# Side-chain replacements in a nanobody against a histidine kinase

The target was a histidine kinase from Betaproteobacteria.

Target sequence: MGERLTTGEICTRSVTIAFKQTPLNGAARLMRENHVGCLVVVDEVGGKRIVVGVLTDRDIVTAVVAADLDPSTLQVEDVMSTDLVTAREDDSLIDLMHTMRRKGVRRIPVVGEQDELIGVVTLDDVLDILAQELGLLVGAIDSEGQRERQIRK

Starting nanobody, numbered sequentially like the target: QVQLQESGGGLVQAGGSLRLSCAASGTSLSSNRSGWYRQAPGKERELVASILSLGYTKYADSVKGRFTISRDNAKNTVYLQMNSLKPEDTAVYYCAVEGPISPESSQYGFYWGQGTQVTVSS

All structures and binding outcomes were computed rather than measured.

## R33->L/S53->N/Y56->F

In the model, R33->L/S53->N/Y56->F appeared to leave the nanobody far worse at binding. In the parent, R33 of CDR1 hydrogen-bonded to the target's C11 backbone. In CDR2, S53 grazed target E9, while Y56 lay against target L5, I129, Q132 and E133, hydrogen-bonding to the last. Leucine and phenylalanine side chains cannot make these bonds, which may explain why the mutant could not be placed reliably.

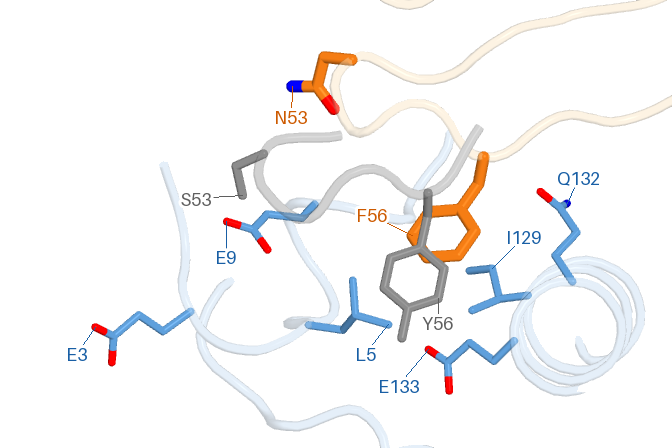
Y56->F/S53->N near target L5, E9 and E133, with old side chains gray, new ones orange and target residues blue. Only one of the repeated predictions is pictured each time, with dashes for its possible hydrogen bonds; a bond that most other predictions lack is treated as absent in the text.

## S53->Y/Y56->H

The S53->Y/Y56->H change sharply decreased predicted affinity. No dependable complex emerged. Histidine may have covered the target's L5 and I129 less well than tyrosine, or the new ring at 53 may have fitted poorly beside target E9.

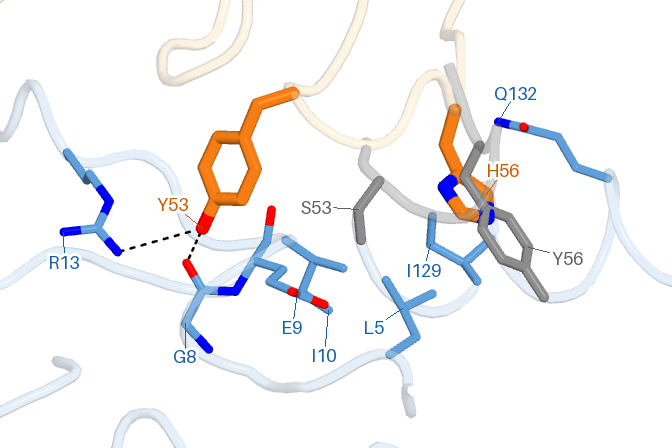
Y56->H/S53->Y near target L5, E9, I129 and Q132.

## L54->H/E98->D

What followed from L54->H/E98->D was impaired computed binding. The parent's L54 rested on target R4 and L5, and E98 in CDR3 formed a salt bridge with target R13. The mutant's placement was uncertain, but histidine's polarity or aspartate's shorter reach could have been responsible.

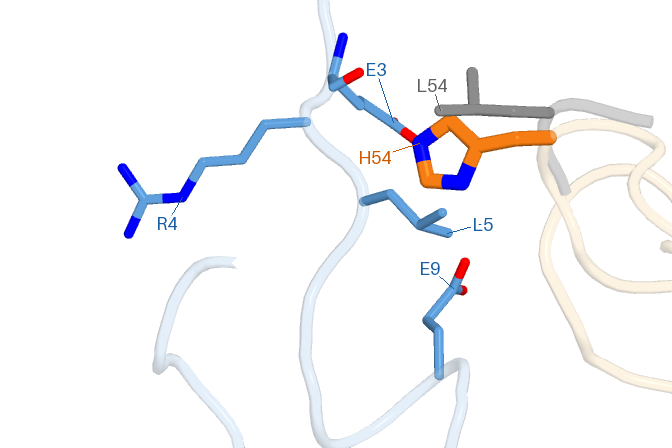
L54->H near target R4, L5 and E9.

## S31->M/Y56->V

With S31->M/Y56->V, the nanobody was predicted to bind much less strongly. S31 in CDR1 had no steady contact, so losing the Y56 ring seemed the likelier cause, although no trustworthy structure was available to show it.

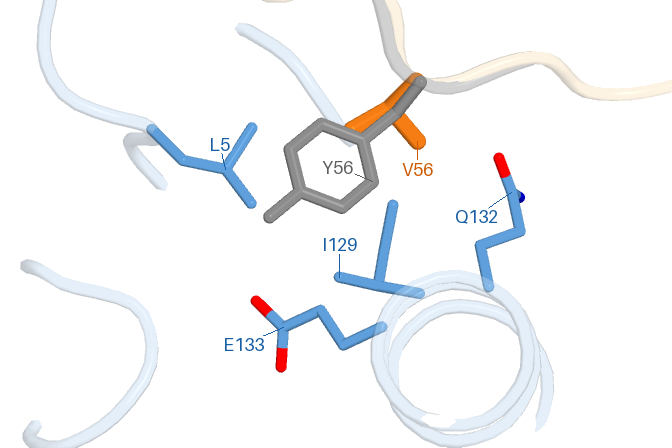
Y56->V, overlaid on the parent's pose, near target L5, I129, Q132 and E133.

## S106->T/Q107->R

Modelled binding strength for S106->T/Q107->R was higher than for the parent. Neither original CDR3 residue engaged the target steadily, nor did T106. R107, however, formed a salt bridge with target E44 and lay against target R49, suggesting that the new contacts outweighed repulsion between the arginines. This mutant became the parent.

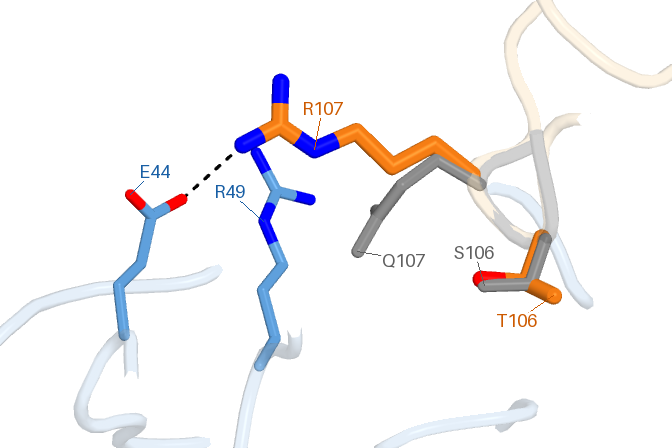
Q107->R/S106->T near target E44 and R49, with the earlier binder overlaid on the new pose.

## S53->G/R107->Y

The S53->G/R107->Y mutant was expected to bind about as well as the parent. Glycine gave up a light touch on target E9. Y107 lost the salt bridge but stayed against target R49 and hydrogen-bonded to its backbone, while binder Y108 gained contact with target S14. These exchanges apparently balanced, and the parent was retained.

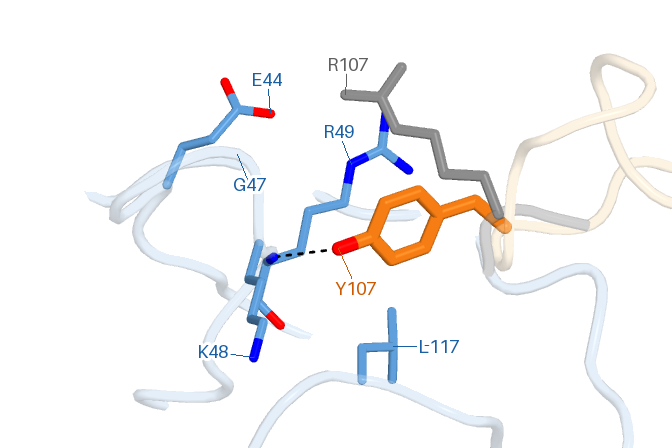
R107->Y near target E44 and R49.

## Y108->M/G109->N

Y108->M/G109->N appeared to make the modelled nanobody a much poorer binder. In the parent's CDR3, Y108 leaned on target R13 and G109 brushed target S14. The mutant had no convincing placement, perhaps because the loop needed an aromatic ring at 108 or could not accommodate asparagine at 109.

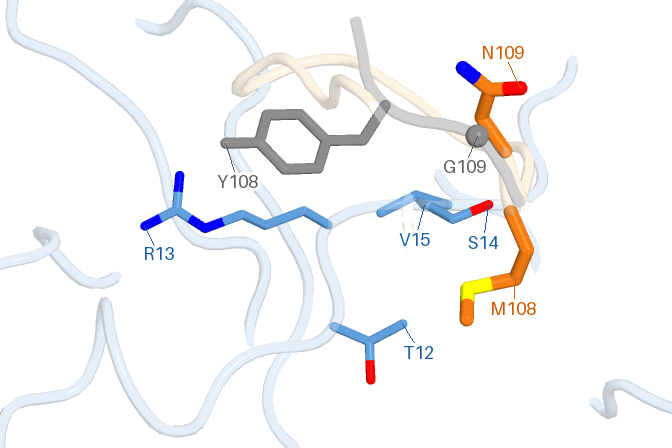
Y108->M/G109->N, overlaid on the parent's pose, near target R13 and S14.

## S53->K/E98->Q/F110->S

The S53->K/E98->Q/F110->S change lowered computed affinity. Q98 lost glutamate's hydrogen bonds to the target's R13 and S14 backbone, and S110 lost phenylalanine's contact with target S14. The nanobody shifted, separating R107 from its partners. Gains elsewhere, including K53 against target E3 and E9, apparently did not compensate.

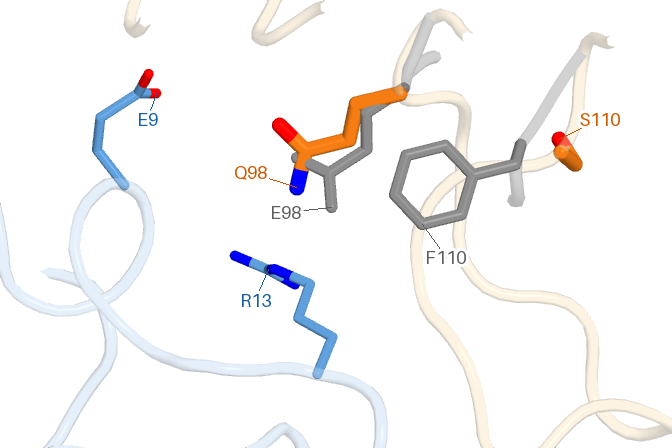
E98->Q/F110->S near target E9 and R13, with the earlier binder overlaid on the new pose.

## Y56->I/K58->Y

Y56->I/K58->Y brought a severe impairment of predicted binding. It removed both the Y56 ring and a CDR2 positive charge lying loosely beside target D125 and D128. Either loss could have mattered, and the mutant's own contacts could not be established.

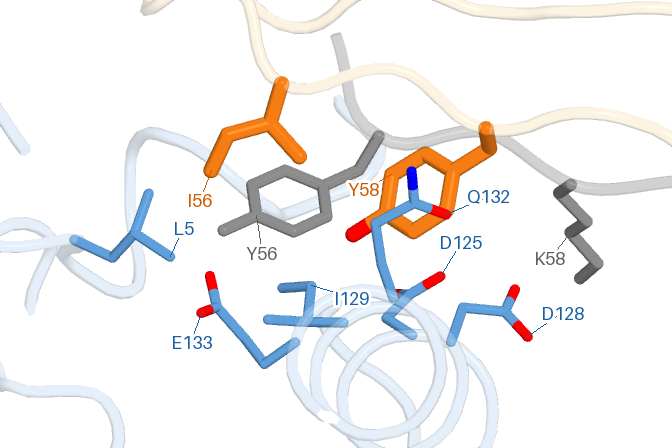
Y56->I/K58->Y near target L5, D125, D128 and I129.

## L52->R/F110->L

Given L52->R/F110->L, the nanobody was predicted to bind more strongly. L52 in CDR2 had only skimmed target E9 and I10, whereas arginine hydrogen-bonded to the I10 backbone and formed a salt bridge with target D125. This plausibly outweighed the lighter contact of L110 with target S14 and the loss of binder R33's bonds to the target backbone. Both replacements were carried forward.

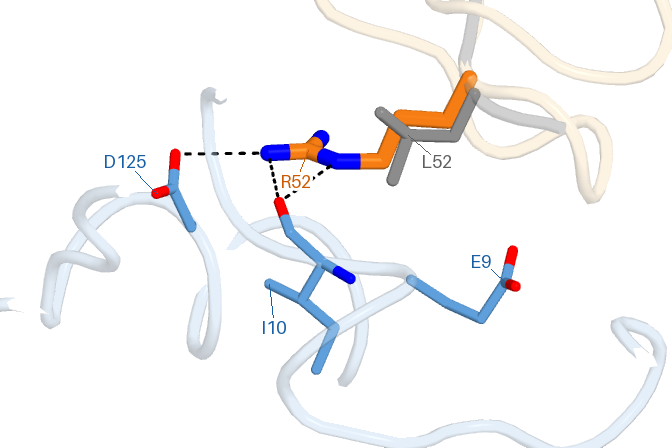
L52->R near target E9, I10 and D125.

## S53->R/G99->Q

Computed binding strength for S53->R/G99->Q exceeded the parent's. S53 had by then formed a hydrogen bond to target E9, but the longer, positive arginine made salt bridges to both E3 and E9. Binder R33 regained its backbone partners, and T57 gained a hydrogen bond to target Q132. Position 99 in CDR3 made no steady contact before or after, though an indirect contribution remained possible. Both replacements were kept.

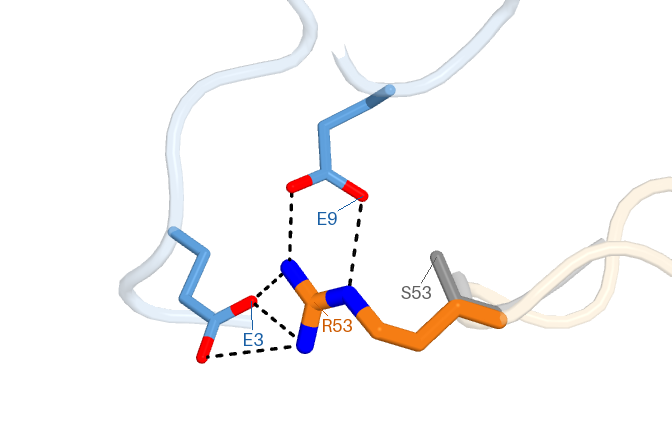
S53->R near target E3 and E9.

## R53->Y/L54->I/Y56->W

The R53->Y/L54->I/Y56->W mutant was expected to bind far less tightly than the parent. Y53 touched target E9 but lost both salt bridges, and I54 left E9 and scarcely reached target L5. W56 kept target I129 and Q132 but lost L5 and E133, suggesting that an aromatic ring alone was not enough.

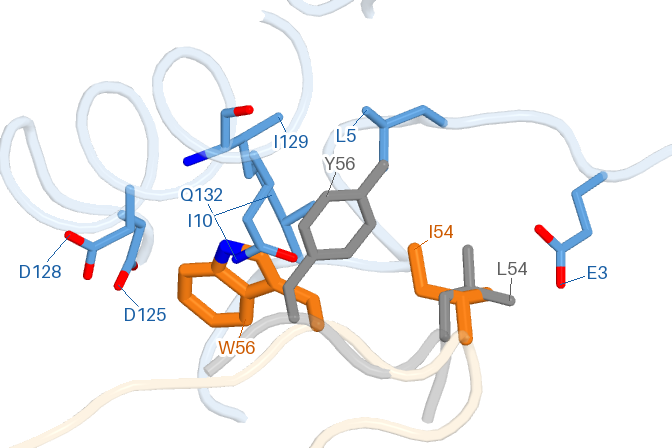
Y56->W/L54->I near target L5, I129 and Q132.

## L54->S/Y108->W/G109->P

In the model, L54->S/Y108->W/G109->P left binding neither better nor worse. S54 added hydrogen bonds to target E9, which leucine had simply rested against. W108 kept target R13 but lost S14, which P109 grazed as glycine had. Further contacts, including a hydrogen bond from T106 to the target's L117 backbone, brought no net benefit, and the parent stood.

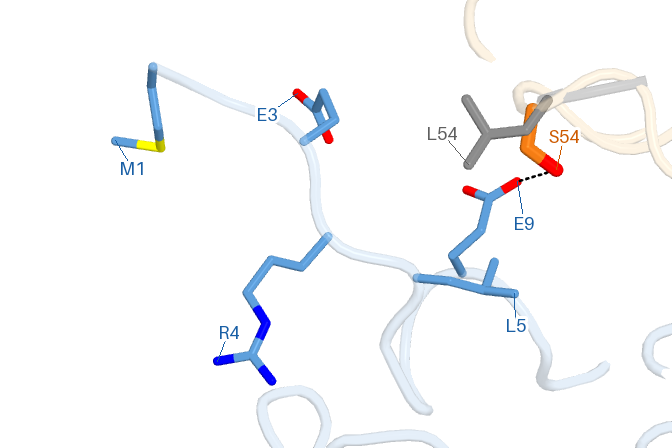
L54->S near target R4, L5 and E9.

## N32->Y/Y108->W/G109->P

The N32->Y/Y108->W/G109->P change increased predicted affinity. W108 lay against target R13, and its backbone hydrogen-bonded to that of target S14, which P109 still only brushed. In the binder's framework, E44 met target E33, while R45 lost a hydrogen bond to target H35.

Unlike the preceding mutant, this one retained L54 and carried Y32 in CDR1. Neither N32 nor Y32 touched the target steadily, so the contacts did not fully explain the difference. All three replacements entered the parent.

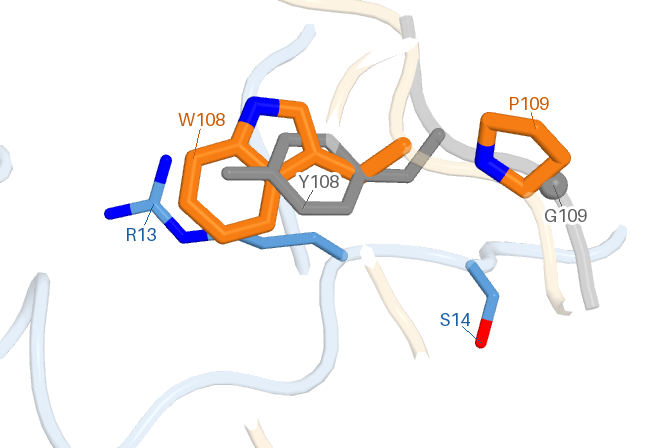
Y108->W/G109->P near target R13 and S14.

## R107->Y/L110->G

R107->Y/L110->G was followed by a large loss of computed binding. It removed the salt bridge to target E44 and the leucine resting on target S14, leaving no reliable complex. Since Y107 had been tolerated in an earlier background, suspicion fell on G110, which may have loosened the loop.

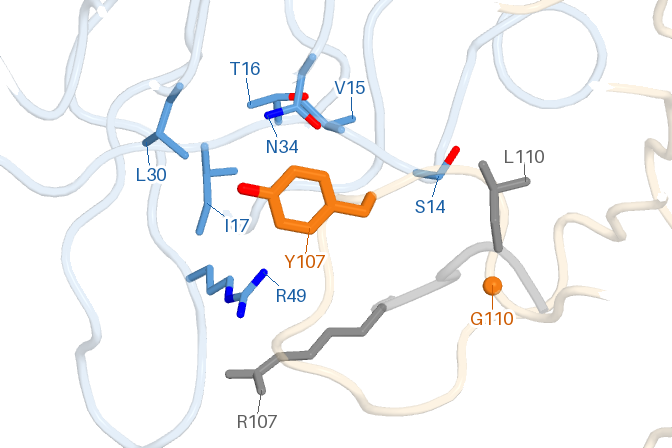
R107->Y/L110->G, overlaid on the parent's pose, near target S14 and R49.

## Y56->P/E98->I

With Y56->P/E98->I, the nanobody was predicted to bind far more weakly. Proline could not supply tyrosine's broad face or hydroxyl, nor isoleucine the carboxylate suited to the target's R13 and S14. Disturbing both sites probably explained the lack of a credible bound arrangement.

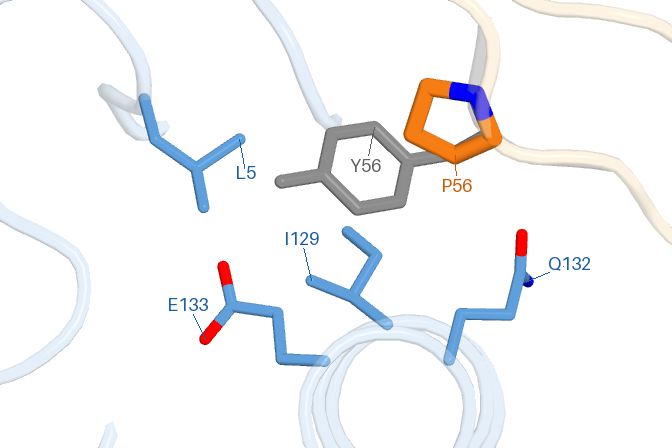
Y56->P, overlaid on the parent's pose, near target L5, I129, Q132 and E133.

## The resulting design

The best design carried N32->Y/L52->R/S53->R/G99->Q/S106->T/Q107->R/Y108->W/G109->P/F110->L and was predicted to bind far better than the starting nanobody, in a confidently modelled complex.

Final sequence: QVQLQESGGGLVQAGGSLRLSCAASGTSLSSYRSGWYRQAPGKERELVASIRRLGYTKYADSVKGRFTISRDNAKNTVYLQMNSLKPEDTAVYYCAVEQPISPESTRWPLYWGQGTQVTVSS

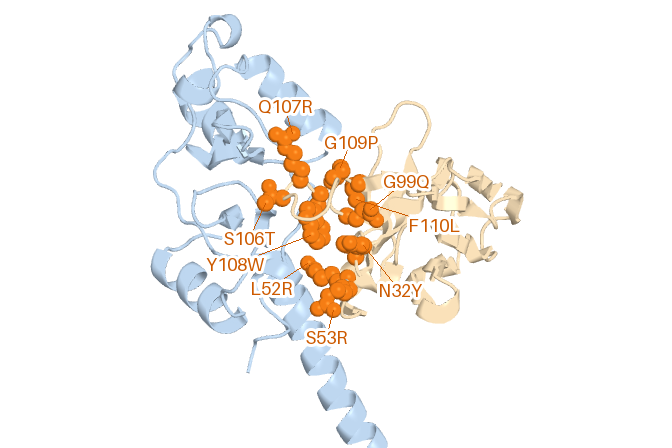
The final complex, with the target pale blue, the binder pale orange and side chains differing from the start as orange spheres.

In CDR2, the predictions favored positive side chains facing the target's acidic residues: R52 and K58 at D125, and R53 at E9. They also favored tyrosine at 56, covering target L5, I129 and Q132 while hydrogen-bonding to E133. Hydrogen bonds from T57 to target Q132, and from CDR1's R33 to target I10, C11 and T12, completed this region.

In CDR3, they favored glutamate at 98 and an aromatic residue at 108 against the target's R13–S14 loop, with a hydrophobic side chain at 110. Arginine at 107 suited target E44, although tyrosine was tolerated in one background.

The changes to avoid were replacing Y56 or E98, even conservatively, removing the ring at 108, and shrinking 110 to serine or glycine. Every mutant with such a change had poorer predicted binding, although none of these replacements was tested alone.